# Design review: an antibody Fv against an HMA domain-containing protein

The starting design was an antibody Fv modelled against a helix, adjoining strand residues and a loop of an HMA domain-containing protein. Every structure and every effect on binding described here came from computational prediction, and none was measured.

Target sequence, possibly one domain of the protein: MSELTLKLDALTCPSCFIKIEKAVRKQKGVQGVEVRFNAGKVKIEFLPETVQAEALSQVVEHLGYQVLDKQIRKLGDA

Starting design: VH: QVQLQESGPGLVKPSQTLSLTCSFSGFSDPDEPYLAGWIRQPSGKGLEWLAYIFSNGETVYNPSLKSRLTISKDTSKNQVSLKITSVTAADTAVYFCARIDADDNEYWGQGTLVTVSS VL: DIQMTQSTSSLSASVGDRVTITCRASQRINNGLAWYQQKPGKAVKLLIYYASNLQSGVPSRFSGSGSGTDYTLTISSLQQEDFATYFCQQYYTANPTFGQGTKLEIK

Predicted starting complex, target first:
Amino acid sequence: MSELTLKLDALTCPSCFIKIEKAVRKQKGVQGVEVRFNAGKVKIEFLPETVQAEALSQVVEHLGYQVLDKQIRKLGDA
Amino acid sequence: QVQLQESGPGLVKPSQTLSLTCSFSGFSDPDEPYLAGWIRQPSGKGLEWLAYIFSNGETVYNPSLKSRLTISKDTSKNQVSLKITSVTAADTAVYFCARIDADDNEYWGQGTLVTVSS
Amino acid sequence: DIQMTQSTSSLSASVGDRVTITCRASQRINNGLAWYQQKPGKAVKLLIYYASNLQSGVPSRFSGSGSGTDYTLTISSLQQEDFATYFCQQYYTANPTFGQGTKLEIK
Repeated sequence: MSELTLKLDALTCPSCFIKIEKAVRKQKGVQGVEVRFNAGKVKIEFLPETVQAEALSQVVEHLGYQVLDKQIRKLGDA
Repeated sequence: QVQLQESGPGLVKPSQTLSLTCSFSGFSDPDEPYLAGWIRQPSGKGLEWLAYIFSNGETVYNPSLKSRLTISKDTSKNQVSLKITSVTAADTAVYFCARIDADDNEYWGQGTLVTVSS
Repeated sequence: DIQMTQSTSSLSASVGDRVTITCRASQRINNGLAWYQQKPGKAVKLLIYYASNLQSGVPSRFSGSGSGTDYTLTISSLQQEDFATYFCQQYYTANPTFGQGTKLEIK
């Protein structure tokens, strides 16, 4: 299991974050989505054997929102 | 049928805490992300946004009122609540709750009048 | 803080008229703008979101337009039930703000 953290443009509106949460949650291999509106971030827990981090980032960008930074870390007993 | 219903005290004395509750019904997916919040309107005046809360619990407050406001949710009861401390006559208003879903649907309650008077 | 200004506080019109109500933001809001209708003794009703999208159940005589800082609500043929106060709201930032309202009165 891995975690992708996306940093979004500061101009991304509050309701835009709930649209992002819904769209990402629908992707196969996504285990959890946490919106961090005040930090401008979306945290995504995913199964890397099922979906790639770049594909999840593309879901957000395809909705029309600018991703400024991406960070990936492995979760659990590494 | 999606419905929001405000519940409040009607009359509150100055310096006391005003407590409001918004009850949601008719929503089919408990995991659907949403944004919920409180707006008020003093008699004959405009609308003022007070606070909102994400379904994940993250809160945002109107900066001019932040020190007096607390918004919270109770997921098991399908409720969102607002507290306003140290009320004055300036807090007399109709208070509305509203909810926005991920598909841009926006729902408002009917409003509840709160009067701050000795 | 983004200030929303409705330059006209009151507007008189007759049934059948085409009416426009304007709203100006103090900075660009990227179409994060809504229009609301409020009638005396009634709940607030969302008409338009994202500057131009018509909310479900709202009559097609209502439309929204504009971009940047300048936005307009238009009622193409005014009906008796349209006499109300209309508010714009920006929700582009974390602190949504409303215009002061434009009261549409029967002439």

HC and LC mark the binder's heavy and light chains, numbered sequentially rather than by an antibody scheme.

The heavy chain supplied most of the interface. HC Glu32 and Asp103 formed salt bridges with target Lys22, as did HC Asp104 with target Lys19. In CDR-H2, HC Phe54 lay against a hydrophobic patch of target Pro14, Ile18 and Phe37, while HC Glu58 hydrogen-bonded to target Phe37 and Asn38. CDR-L3 reached target Leu11 and Phe37.

## 1. HC F54V

HC Phe54 in CDR-H2 covered target Pro14, Ile18 and Phe37. The valine mutant ranked lower than the start and was dropped. Valine only grazed target Ile18, and the HC Thr59 hydrogen bond to target Asn38 disappeared. The shorter side chain probably could not span the patch.

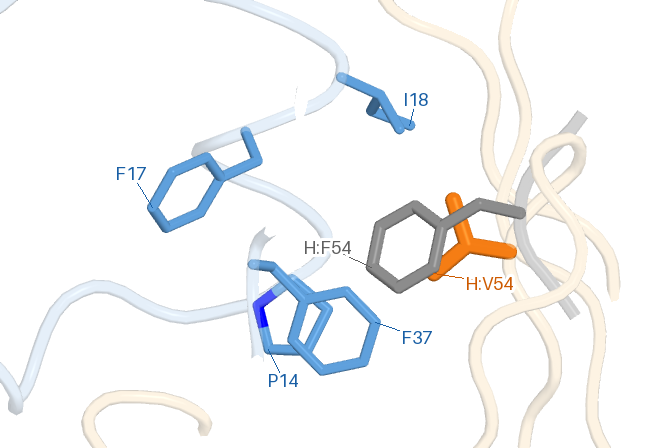
HC F54V beside target Pro14, Ile18 and Phe37, with the old side chain gray, the new one orange and target residues blue. Throughout, dashed lines are the polar contacts of just the one model drawn; the description keeps to bonds found in a majority of the models.

## 2. HC D29S

HC Asp29 in CDR-H1 had no lasting contact with the target. Predicted affinity was about the same with serine, so the start remained the running best. Serine also stayed clear, suggesting that this charge mattered little to the interface.

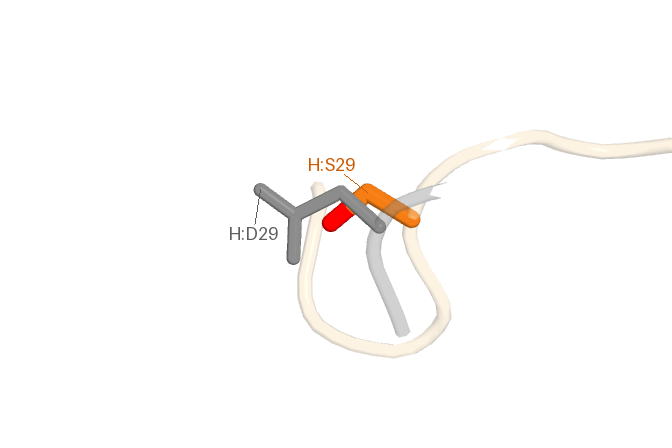
HC D29S, with no target residue near enough to draw.

## 3. HC N56D

HC Asn56 in CDR-H2 hydrogen-bonded to the backbone of target Val35. Aspartate was disfavored by the calculation and set aside. It kept that bond and rested against the valine, but brought a negative charge near target Glu21. Repulsion likely outweighed the added packing.

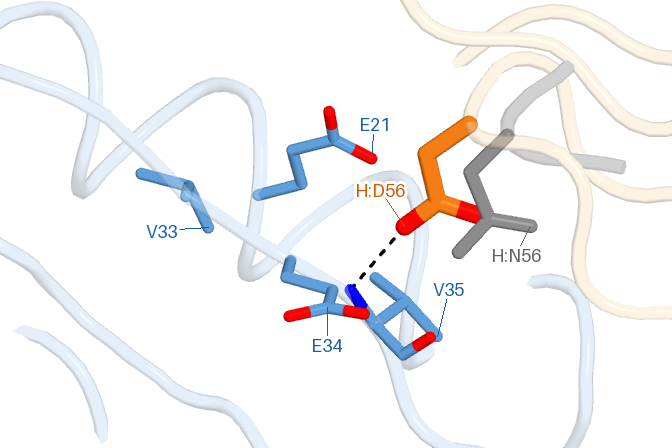
HC N56D with target Glu21, Val33 and Val35.

## 4. LC A94Y

LC Ala94 in CDR-L3 sat against target Phe37. The tyrosine mutant ranked about level with the start and was not kept. Its ring met the same residue, so the extra bulk apparently added nothing useful.

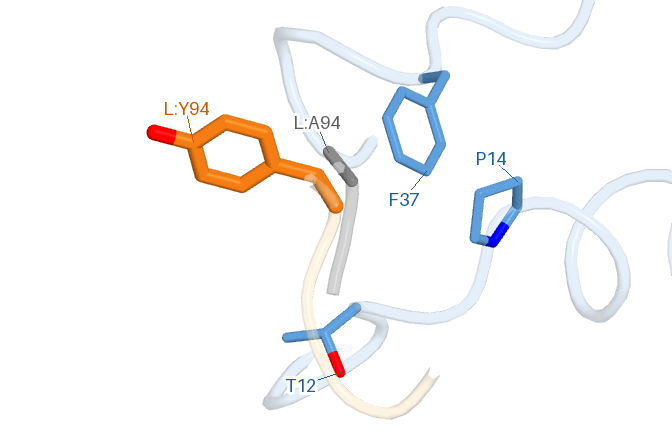
LC A94Y with target Thr12, Pro14 and Phe37.

## 5. HC Y34I/E58N

HC Tyr34 in CDR-H1 only brushed target Ile18. HC Glu58 lay along target Arg36, Phe37 and Asn38, hydrogen-bonding to the latter two. Predicted affinity was far lower for this mutant, which was discarded. It could not be placed reliably on the target, so its contacts were unknown. The shorter asparagine may have broken the hydrogen-bond network, but neither substitution was tested alone.

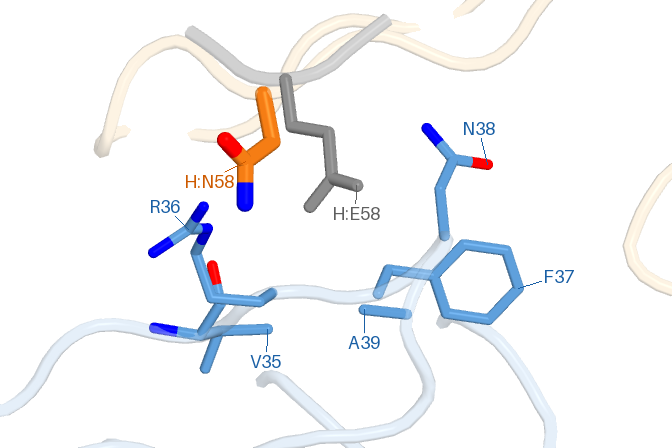
HC E58N laid onto the earlier design's pose, with target Arg36, Phe37 and Asn38.

## 6. LC Y92F

LC Tyr92 in CDR-L3 leaned on target Leu11. Phenylalanine left the ranking essentially unchanged and was not adopted. The contact persisted, suggesting that the hydroxyl was dispensable.

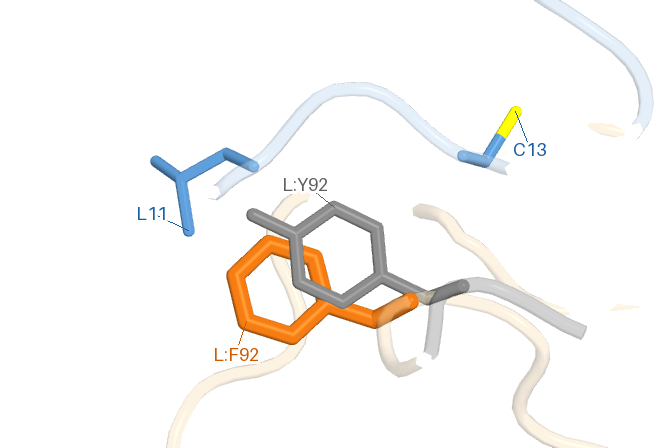
LC Y92F with target Leu11 and Cys13.

## 7. HC V60L

HC Val60 in CDR-H2 touched target Phe37. Leucine was favored by the calculation, and this mutant became the running best. HC Leu60 reached target Pro14 as well as Phe37, and HC Leu35 gained contact with target Ser15. The longer side chain probably filled the hydrophobic patch more completely.

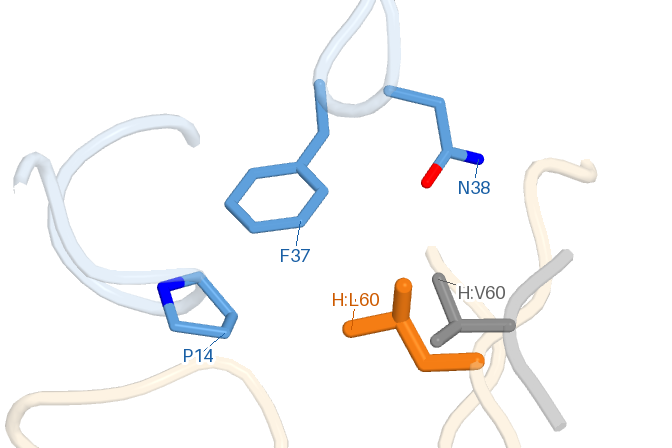
HC V60L with target Pro14, Phe37 and Asn38.

## 8. LC T93V

LC Thr93 in CDR-L3 made glancing contact with target Pro14. The mutant ranked alongside the running best and did not replace it. Valine merely skimmed target Leu11 and Pro14, probably too lightly for its hydrophobicity to count.

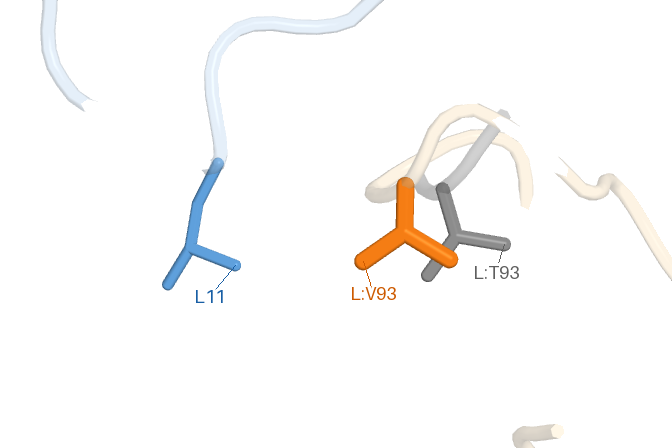
LC T93V with target Leu11.

## 9. HC P33R

HC Pro33 in CDR-H1 rested on Ile18 and Glu21 of the target helix. The arginine mutant ranked far lower and was dropped. Arginine formed a salt bridge with target Glu21, but left Ile18 and approached the positive Arg25; HC Glu32 also lost its bridge to target Lys22. Repulsion, lost packing and perhaps a less rigid loop seem to have outweighed the new ion pair.

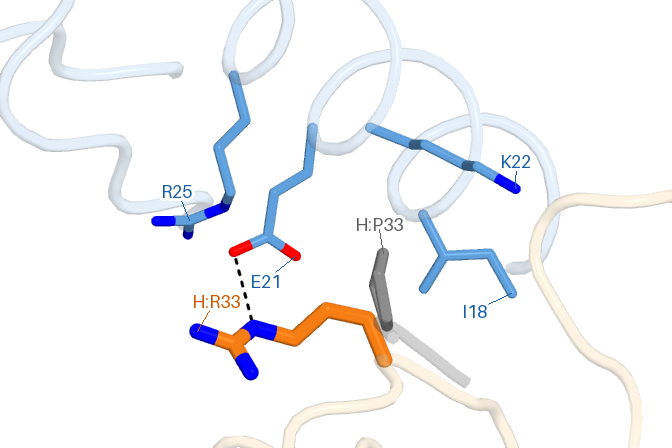
HC P33R with target Ile18, Glu21, Lys22 and Arg25.

## 10. HC L60G/D101S

HC Leu60 contacted target Pro14 and Phe37, while HC Asp101 in CDR-H3 grazed target Ile18. The calculation strongly disfavored the pair, and the running best stood. Glycine made no stable contact, serine remained marginal, and the bridge from HC Glu32 to target Lys22 vanished. Although HC Tyr52 now met target Phe37, losing the leucine's packing was a plausible cause. The serine's share was unresolved.

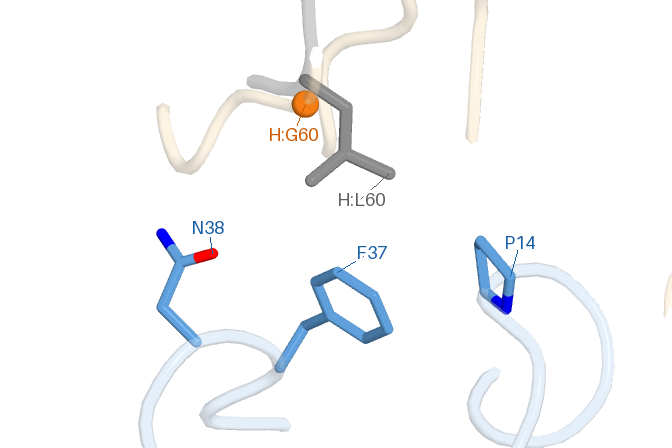
HC L60G with target Pro14, Phe37 and Asn38.

## 11. LC G32F

LC Gly32 in CDR-L1 made no consistent contact with the target. With phenylalanine, predicted affinity was higher, and the substitution joined HC V60L in the running best. The ring settled against target Cys13 and Cys16, and HC Ala102 picked up target Ile18. Aromatic rings pack well against sulfur, so covering these cysteines likely helped.

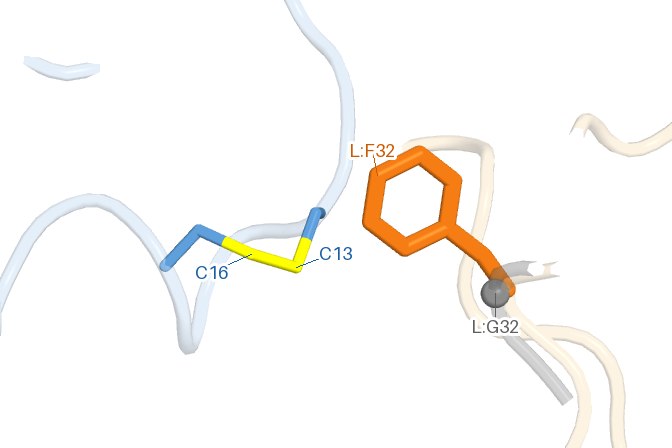
LC G32F with target Cys13 and Cys16.

## 12. HC L35S

HC Leu35 in CDR-H1 lay against target Pro14 and Ser15. Serine ranked far lower and was not carried forward. No dependable binding pose emerged. A small polar side chain may have left a gap at the interface or removed support for neighboring loops.

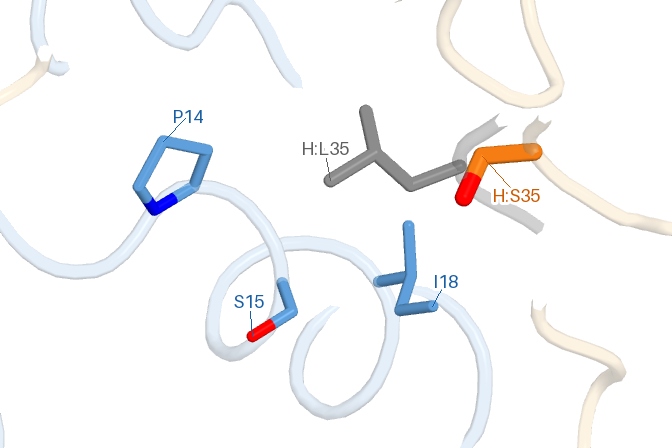
HC L35S laid onto the earlier design's pose, with target Pro14, Ser15 and Ile18.

## 13. HC D101T

HC Asp101 scarcely reached target Ile18. The calculation was about indifferent to threonine, so aspartate stayed. The contact remained marginal, suggesting that this CDR-H3 position did not need its charge.

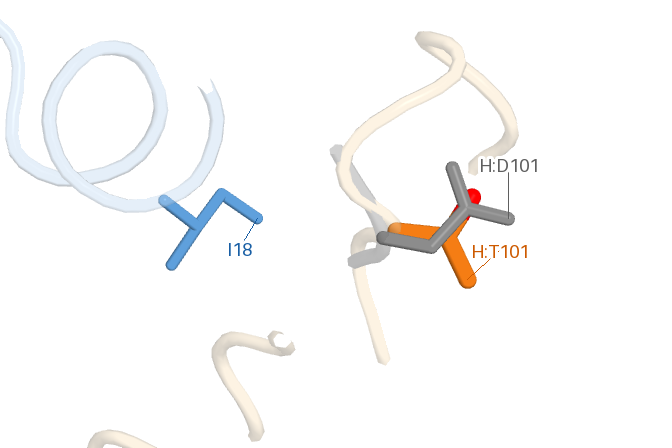
HC D101T with target Ile18.

## 14. HC N56K/LC Y92M

HC Asn56 bonded to the backbone of target Val35. LC Tyr92 by now touched target Thr12 and shared a backbone hydrogen bond with target Cys13. This mutant ranked higher, and both substitutions entered the running best.

HC Lys56 formed a salt bridge with target Glu21 and a hydrogen bond to the backbone of target Val33, while LC Met92 lay against target Leu11. CDR-H1 gained contacts with target Arg25, although CDR-H3 lost packing against target Ser15 and Ile18. Charge complementarity would fit the opposite result for HC N56D, but the lysine's contribution could not be separated from the methionine's.

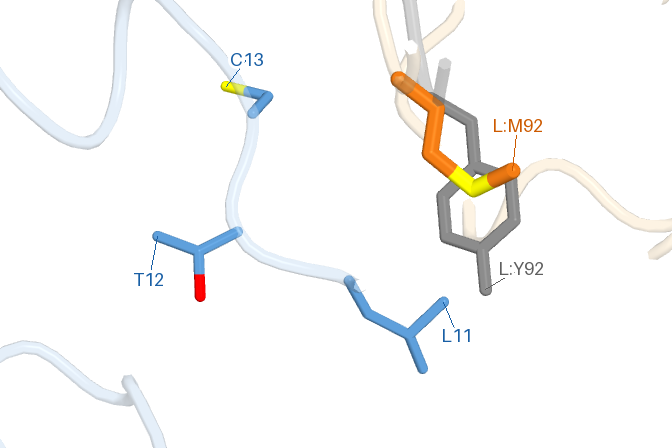
LC Y92M with target Leu11, Thr12 and Cys13.

## 15. HC Y34M/A102Q

HC Tyr34 brushed target Ile18, and HC Ala102 in CDR-H3 sat against target Lys22. Predicted affinity was much lower, and neither substitution was kept. Both new residues retained those contacts, which therefore did not explain the drop. Elsewhere, HC Glu32 and Pro33 lost packing on the helix and HC Lys56 lost its salt bridge, suggesting that the loops had shifted.

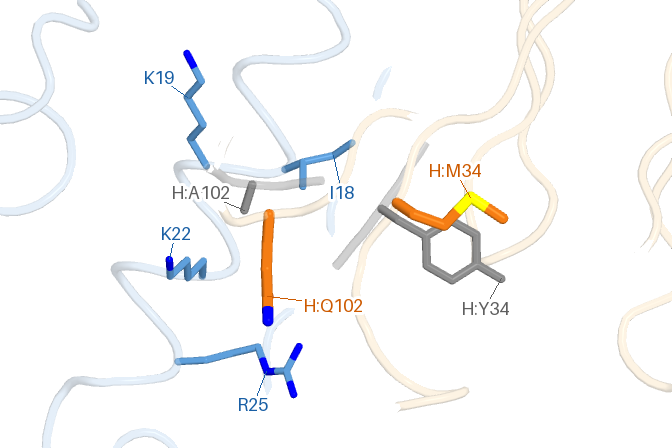
HC Y34M/A102Q with target Ile18, Lys19, Lys22 and Arg25.

## 16. HC E32D

HC Glu32 in CDR-H1 lay along target Lys22 and paired with its charge. Aspartate ranked about the same and was not adopted. It bridged to both target Lys22 and Arg25, but no longer packed against the lysine, and HC Pro33 lost touch with the arginine. Gains and losses may have cancelled.

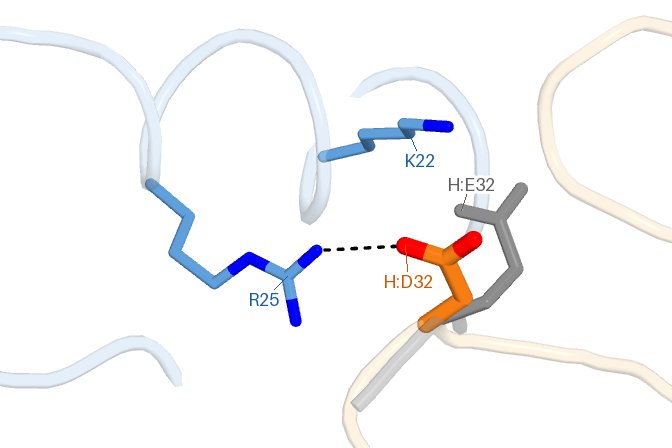
HC E32D with target Lys22 and Arg25.

## 17. HC E58R/D104N

HC Glu58 held its hydrogen bonds to target Phe37 and Asn38, and HC Asp104 in CDR-H3 paired with target Lys19. The mutant was heavily disfavored by the calculation and discarded. Arginine bridged to target Glu34 but sat near the positive target Arg36, without the glutamate's hydrogen bonds. Asparagine offered target Lys19 only a hydrogen bond, and HC Lys56 and Thr59 lost their bonds to the target. Removing acids near basic target residues could have hurt at either site.

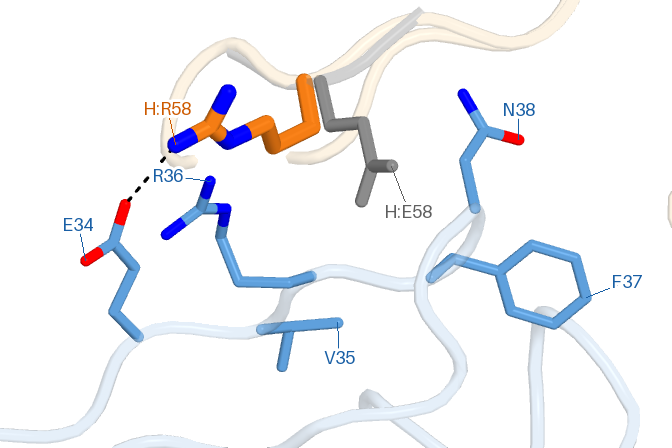
HC E58R with target Glu34, Arg36, Phe37 and Asn38.

## 18. HC Y34V/LC F32T

HC Tyr34 lightly touched target Ile18, while LC Phe32 covered target Cys13 and Cys16. This pair ranked far lower, leaving the running best in place. The modelled pose was too uncertain to assign contacts. Uncovering the cysteines, losing structural support from the tyrosine, or both could have been responsible.

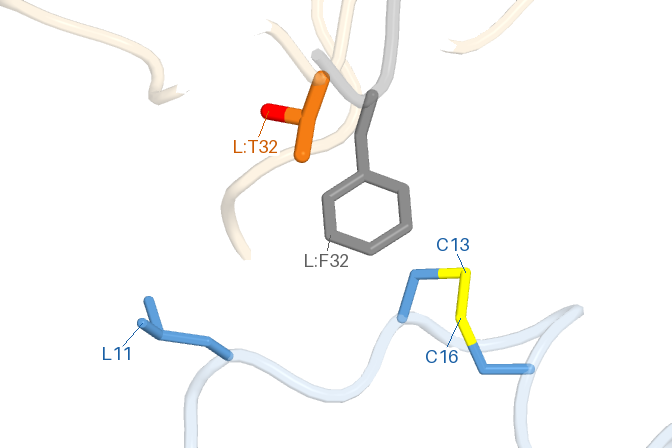
LC F32T laid onto the earlier design's pose, with target Leu11, Cys13 and Cys16.

## The resulting design

The overall best was mutant 14, carrying HC N56K/V60L and LC G32F/Y92M. It ranked far higher than the start, and its interface was predicted with confidence.

Final design: VH: QVQLQESGPGLVKPSQTLSLTCSFSGFSDPDEPYLAGWIRQPSGKGLEWLAYIFSKGETLYNPSLKSRLTISKDTSKNQVSLKITSVTAADTAVYFCARIDADDNEYWGQGTLVTVSS VL: DIQMTQSTSSLSASVGDRVTITCRASQRINNFLAWYQQKPGKAVKLLIYYASNLQSGVPSRFSGSGSGTDYTLTISSLQQEDFATYFCQQYMTANPTFGQGTKLEIK

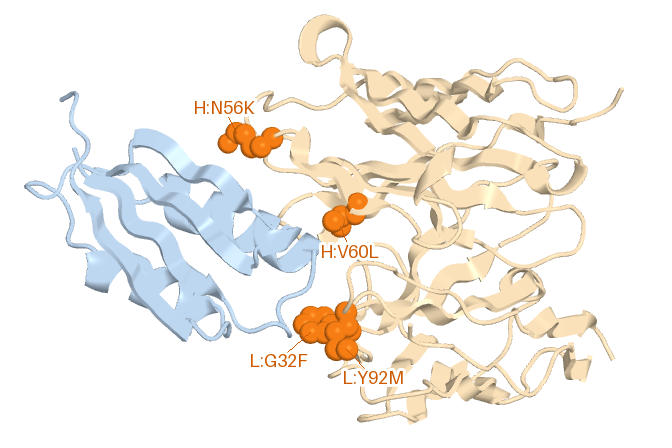
The whole final complex, target pale blue and binder pale orange, with side chains that differ from the start as orange spheres.

## What the predictions favored

The predictions favored hydrophobic coverage around target Pro14, Ile18 and Phe37, with an aromatic ring at HC 54 and leucines at HC 35 and 60. Phenylalanine at LC 32 extended that coverage to the target's cysteines, and proline at HC 33 suited the helix surface.

Around this core, the preferred design matched the target's charges. Acids at HC 32, 103 and 104 faced target Lys22 and Lys19, and glutamate at HC 58 hydrogen-bonded to target Phe37 and Asn38. Lysine at HC 56 met target Glu21, although it was tested only alongside methionine at LC 92. HC 29 and 101 and LC 93 and 94 tolerated the single substitutions tried, without gain.

The calculations argued against shrinking the hydrophobic core residues, or placing an acid at HC 56 or arginine at HC 33. They also suggested retaining HC Glu58 and HC Tyr34, despite the tyrosine's slight contact: every mutant replacing either ranked far lower, though always with a second substitution present.